# Fitting a minibinder to a RelE/ParE family toxin

This site posed a mixed chemical problem: an exposed strand offered backbone hydrogen bonds, while the surface around it interspersed hydrophobic side chains with charges of both signs. The target was a type II toxin-antitoxin system RelE/ParE family toxin from Prevotellaceae, possibly a single domain of it.

Target sequence: MKNWNAEYEKIRHRLEMMPTGYPFVPELQKWQKYRGAIIMKNFKIIYFYDEDSNLVRIVDLWDMRQDPRKLNMRARRIERKEYH

Starting binder, 82 residues: SEEERLERAIAELEEIERELESGERDEIPPVELPSANGRGGRPRFALRDDPDADDPMSKEDALLAVRMFKHHAKRELEEARQ

Co-folded model of the target and the binder:
């Protein structure tokens, strides 16, 4: 936990200063909104930034060793729900 | 007040953590964390798993996320009390 907390604090600080400071997730590029911050080597914090509401929404803690098609399916379901 | 918002957010995260540990809950519900600087132009933060997902975040990954958010909120509360 200690290293996870320290790395998250750095990511949180950067997001507070620059919500768009992390690159887009290549597997989710068609949505043009999901970004990822690498944490603890093999994971990504997946989030998007809603500029109109000034909101960073963290949607997943993604283990990069998994099939990236699973991440795309999760994002598709998130998109469908938010439009309802 | 900022302290009250942080205390409520921490209590909510602690409840979510207990529910995940016990198995009463399989997924993180929507939760919004207050910003320590709420009106200083800094963004609001929220955490949400997809409750309709066929492949939700694993229990261990969900607990990691909740614990990281709780740790951050506790640090902000400590600063707000100074």
């Amino acid at each position: 936990m200690k290293n996870w907390n320290a790395e998250y604090e750095k990511i949180r600080h950067r997001l507070e200063m620059m919500p768009t400071g992390y690159p887009f997730v290549p597997e989710l590029q068609k949505w043009q909104k999901y970004r990822g911050a690498i944490i603890m080597k093999n994971f990504k914090i997946i989030y998007f930034y809603d500029e109109d509401s000034n909101l960073v929404r963290i949607v997943d803690l993604w283990d990069m060793r998994q099939d990236p098609r699973k991440l795309n399916m999760r994002a598709r379901r998130i998109e469908r729900k938010e439009y309802h | 007040s900022e302290e009250e918002r942080l205390e409520r957010a921490i209590a909510e995260l602690e409840e979510i953590e207990r529910e995940l540990e016990s198995g009463e809950r399989d997924e993180i519900p929507p939760v919004e964390l207050p910003s320590a600087n709420g009106r200083g132009g800094r963004p609001r933060f929220a955490l949400r798993d997809d409750p309709d997902a066929d492949d939700p975040m694993s229990k261990e990954d969900a607990l990691l996320a909740v614990r990281m958010f709780k740790h951050h909120a506790k640090r902000e509360l400590e600063e707000a009390r100074q």

The structures and the effects of each sequence change were inferred by computation, not measured. Each mutant was built from, and compared with, the best design so far, called the incumbent.

## The paired strand and its neighboring helix

The first mutant, Pro43Arg with Glu76Lys, was predicted to bind far more loosely than the incumbent. The binder's loop residue Pro43 had rested against target Glu16, Asn54 and Val56, and its helix residue Glu76 lay near the like charge of Glu16. No reliable pose emerged. Lysine might have relieved that repulsion while the loss of proline loosened the loop, but the two effects could not be separated.

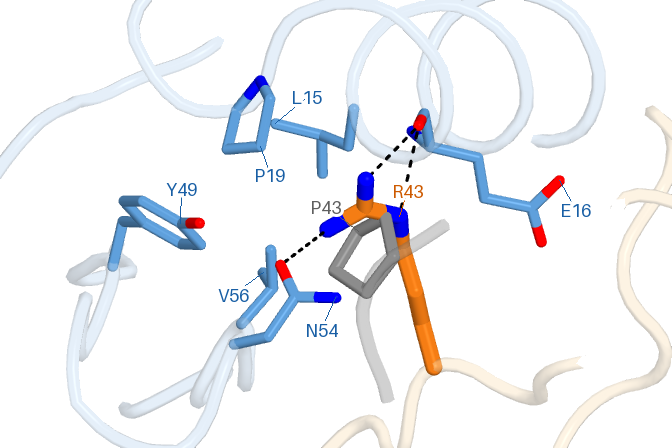
Pro43Arg near target Glu16, Asn54 and Val56, with the old side chain gray, the new one orange and target residues blue. Throughout, dashed lines are the polar contacts of just the one model drawn; the discussion ignores those that don't recur across predictions.

Carrying Leu47Ala and Pro56Glu, the binder was expected to attach far less firmly. Its strand residue Leu47 had covered target Ile58, while Pro56, in a loop, only grazed target Arg74. The mutant's placement was uncertain. Lost hydrophobic cover or a more flexible loop could have been responsible.

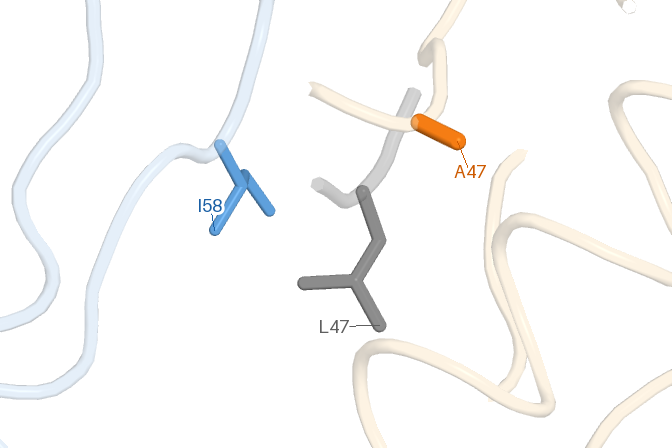
Leu47Ala beside target Ile58.

When Phe69Trp was introduced into the binder's helix, predicted binding declined. Phenylalanine had touched target Tyr8 and Ile58, whereas tryptophan kept only Ile58. The larger ring apparently fitted this space less well.

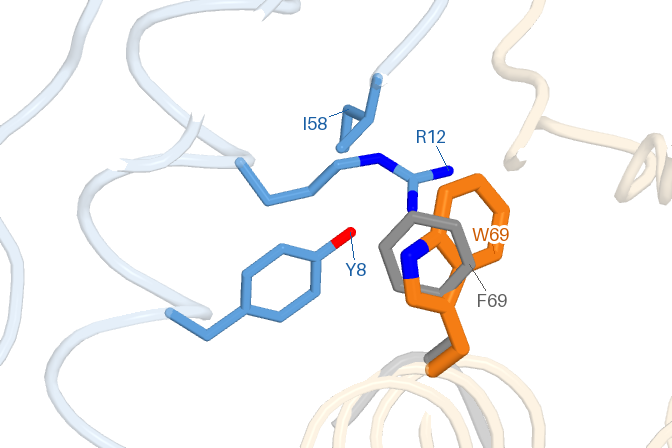
Phe69Trp with target Tyr8, Arg12 and Ile58.

The binder's strand was next altered by Phe45Asn and Leu47Ile, and its modeled grip loosened sharply. Phe45 had lain against target Arg12, Leu15, Glu16 and Val56, and Leu47 against Ile58. With no dependable pose, neither the lost ring nor the shifted branch point could be singled out.

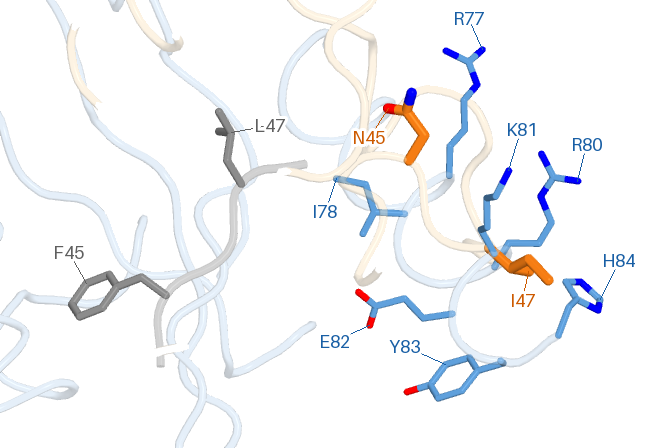
Phe45Asn and Leu47Ile, overlaid on the earlier pose, with target Arg77, Ile78 and Arg80 through His84.

Phe45His alone also came out far worse in the prediction, again without a settled pose. Histidine kept a ring but made it smaller and more polar. Together with the asparagine mutant, this suggested that target Leu15 and Val56 needed a large hydrophobic partner.

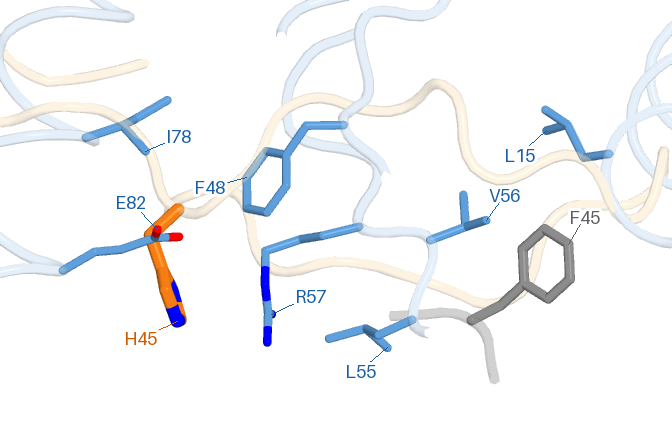
Phe45His, overlaid on the earlier pose, with target residues including Leu15, Leu55 and Val56.

## The loops and the start of the strand

The modeled complex suggested that Asp54Gly tightened binding, and this mutant became the incumbent. The binder's loop residue Asp54 had formed a salt bridge with target Arg77, while glycine made no lasting contact. Elsewhere, binder Ala46, Ala65 and His71 gained packing against target Leu55, Leu61 and Glu9, respectively. Some contacts disappeared, including the bridge from binder Asp55 to target Arg74. Glycine may have let the loop settle differently, although the contacts did not clearly explain the gain.

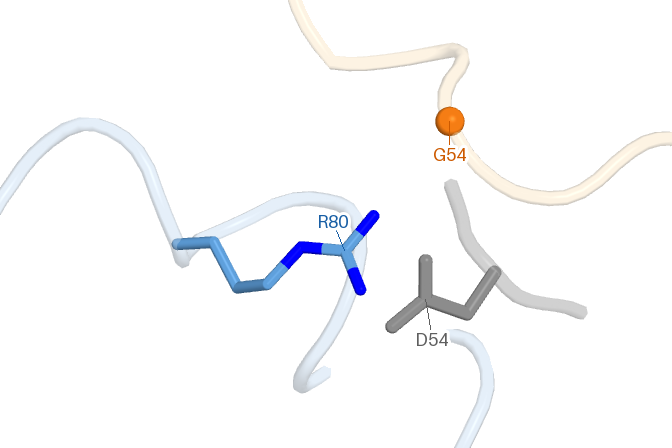
Asp54Gly near target Arg80, with the old binder overlaid on the new pose.

The Arg44Thr mutant was predicted to be far looser than the new incumbent and had no trustworthy pose. Binder Arg44 had paired its backbone with target Asn54 and Val56, hydrogen-bonded to the backbone of Ser53 and leaned on Leu55. Threonine generally suits strands, but it probably lacked the reach for the side-chain contacts.

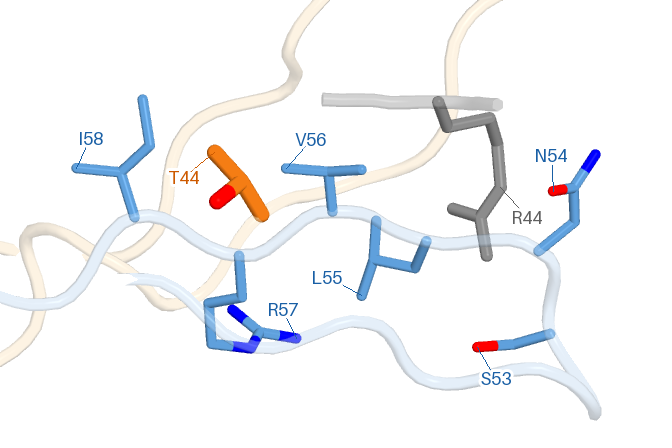
Arg44Thr, overlaid on the earlier pose, beside target Ser53 through Ile58.

With the loop swaps Ala36Leu and Asp55Thr, the binder was expected to hold much less firmly. Its position 36 made no stable contact before or after. Asp55 had bridged to target Arg77, whereas threonine merely brushed Arg74. The pose shifted, and binder His71 and His72 lost packing against target Glu9 and Arg12. Removing the charge was a plausible cause, though the leucine could have contributed.

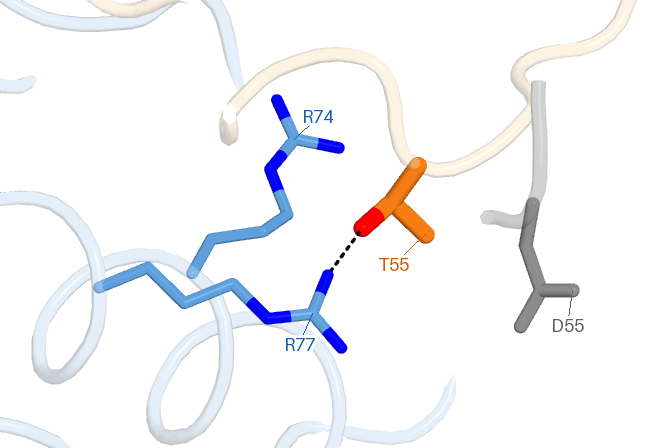
Asp55Thr near target Arg74 and Arg77, with the old binder overlaid on the new pose.

When Glu32Asp and Arg42Gln were introduced, computed binding fell steeply. Binder Glu32, on another strand, had formed a salt bridge with target Arg57. Loop residue Arg42 had bridged to target Glu16 and made a backbone hydrogen bond with Asn54. Shortening one side chain and neutralizing the other put both bridges at risk, but no convincing pose showed which mattered.

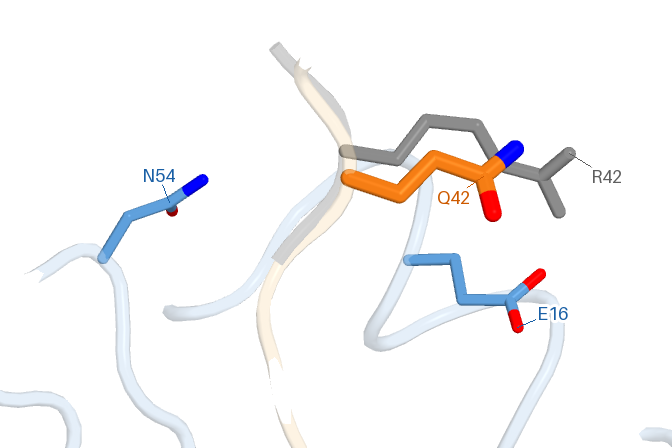
Arg42Gln with target Glu16 and Asn54.

The swap Arg44Ser greatly loosened the predicted grip and left the pose unresolved. Like threonine, serine could in principle keep the backbone pairing. Both results therefore pointed to a role for arginine's length or charge beside target Ser53 and Leu55.

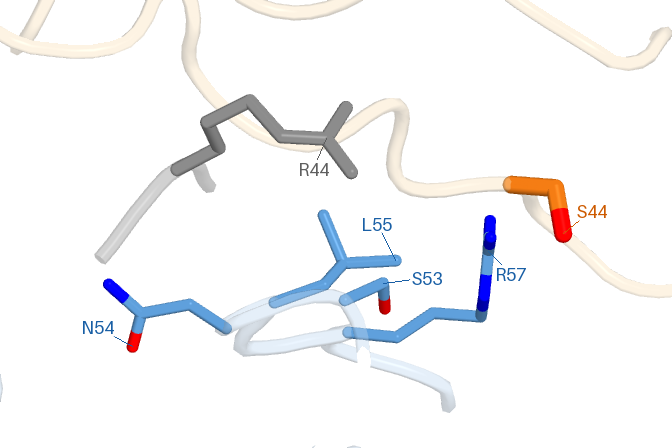
Arg44Ser, overlaid on the earlier pose, with target Ser53, Asn54, Leu55 and Arg57.

## The far end of the strand and the helix face

Ala46Ile with Asp61Phe was computed to be worse than the incumbent. On the binder's strand, isoleucine kept alanine's backbone bonds to target Val56 and Ile58 and its contact with Leu55, but lost Arg57. In the helix, Asp61 had scarcely reached target Leu61, while phenylalanine lay against Phe43 and Asp63. Binder Arg44 lost its bond to target Ser53, and Asp55 its bridge to Arg77. Added bulk at either site may have disturbed these polar contacts.

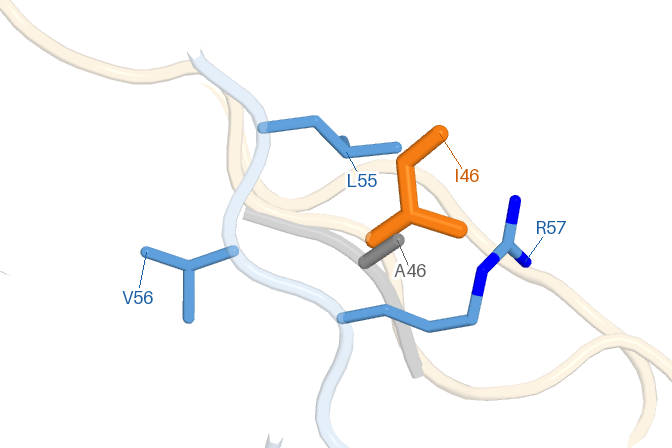
Ala46Ile beside target Leu55, Val56 and Arg57.

The model suggested that Asp49Met with Met57Tyr tightened binding, and both were carried forward. On the binder's strand, Asp49 had made no regular contact, whereas methionine rested on target Asp60. In the loop, Met57 had only skimmed Asp60, but tyrosine hydrogen-bonded to it and to Arg74, and packed against the latter. Binder Asp52 also gained a bridge to target Arg77. Removing an acid near Asp60 and adding a hydrogen-bonding ring both made chemical sense, though neither was tested alone.

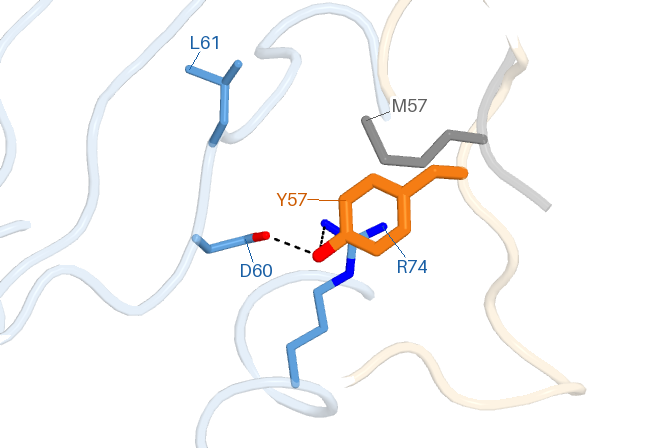
Met57Tyr with target Asp60, Leu61 and Arg74, with the old binder overlaid on the new pose.

The helix mutant Asp61Thr with Glu79Lys was predicted to bind more tightly still and became the incumbent. Binder Asp61 had by now come to sit against target Phe43 and the like-charged Asp63. Threonine kept Phe43, added Leu61 and removed that repulsion, although binder Glu60 now approached Asp63. Glu79 had bridged to target Arg12 while lying near Glu16, and lysine reversed this, bridging to Glu16 while lying near Arg12. That looked like a trade, making threonine the more obvious explanation, but the credit remained with the pair.

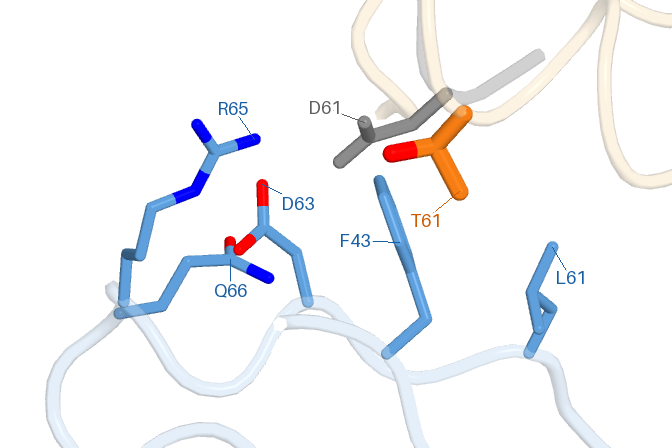
Asp61Thr with target Phe43, Leu61, Asp63, Arg65 and Gln66.

Carrying Arg48Ser, the binder was expected to attach about as firmly as before, so the incumbent stayed. Serine preserved this strand position's backbone pairing with target Ile58 and added a contact with Tyr83, while other contacts came and went. Unlike Arg44, this arginine seemed to contribute mainly through its backbone.

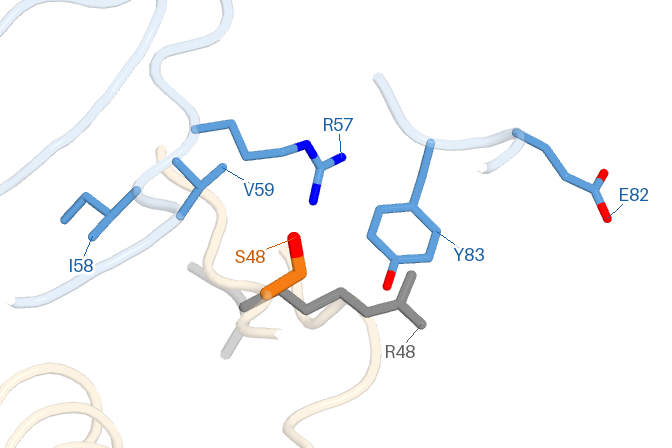
Arg48Ser with target Arg57, Ile58, Val59, Glu82 and Tyr83.

When Tyr57Asn and Leu64Phe were introduced, predicted binding held roughly steady, and neither was kept. In the binder's loop, asparagine exchanged tyrosine's contacts with target Asp60 and Arg74 for hydrogen bonds to Asp63 and Gln66. In the helix, Leu64 had touched target Met1, Trp4 and Phe43, while phenylalanine touched only Trp4. Gains elsewhere, including a bridge from binder Glu27 to target Lys81, may have offset the losses.

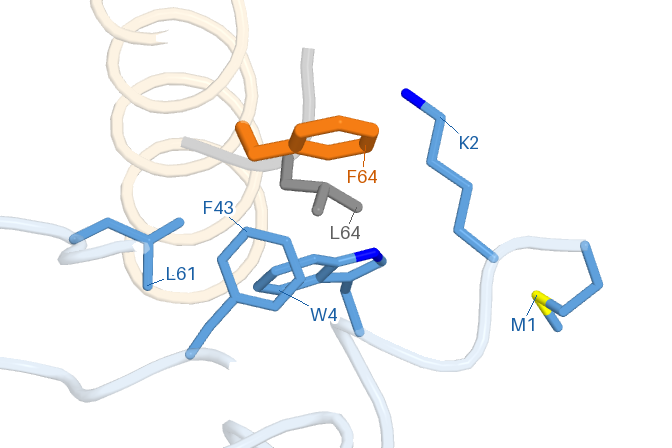
Leu64Phe with target Met1, Lys2, Trp4, Phe43 and Leu61.

The binder's helix was altered by His72Ile, and its modeled grip became much weaker. Histidine had hydrogen-bonded to target Tyr8 and packed against both Tyr8 and Arg12. Isoleucine retained only the Tyr8 packing, and binder Arg44 lost its bond to target Ser53. This position appeared to need a polar ring more than extra hydrophobicity.

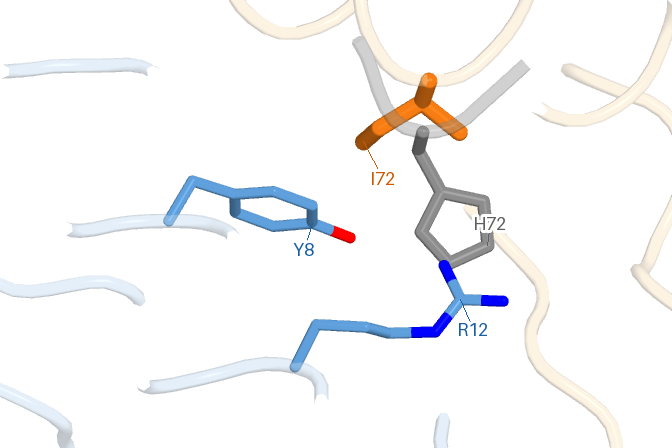
His72Ile with target Tyr8 and Arg12.

## The whole interface

The best design combined Asp49Met, Asp54Gly, Met57Tyr, Asp61Thr and Glu79Lys. It was predicted to bind far better than the start, with a confidently modeled interface.

Final binder: SEEERLERAIAELEEIERELESGERDEIPPVELPSANGRGGRPRFALRMDPDAGDPYSKETALLAVRMFKHHAKRELEKARQ

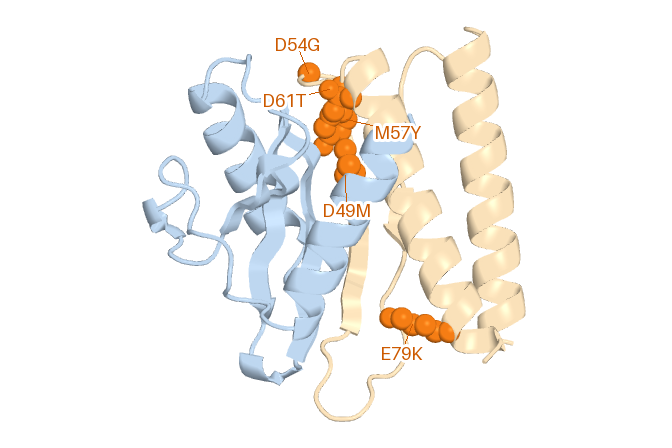
The final complex, with the target pale blue, the binder pale orange and side chains that differ from the start as orange spheres.

The predictions favored a binder strand, residues 44 to 48, paired with target Asn54, Val56 and Ile58. It was best served by long Arg44 near target Ser53 and hydrophobic Phe45 over Leu15 and Val56, while position 48 tolerated serine. On the binder's helix, they favored Phe69 over tryptophan, and hydrogen-bonding His72 against target Tyr8 and Arg12.

Around this core, the models favored flexible Gly54 and a loop keeping Asp52 and Asp55 near the target's basic patch of Lys70, Arg74 and Arg77. Evidence from paired swaps supported uncharged binder residues near target Asp60 and Asp63, namely Met49, a hydrogen-bonding side chain at 57 and small Thr61, along with Lys79 facing target Glu16.

The clearest things to avoid, by these predictions, were short side chains at binder position 44, polar ones at 45 and an aliphatic replacement at 72. Changes to Arg42, Pro43, Ala46, Leu47 or Asp55 also warranted caution, although each was tried only alongside another swap.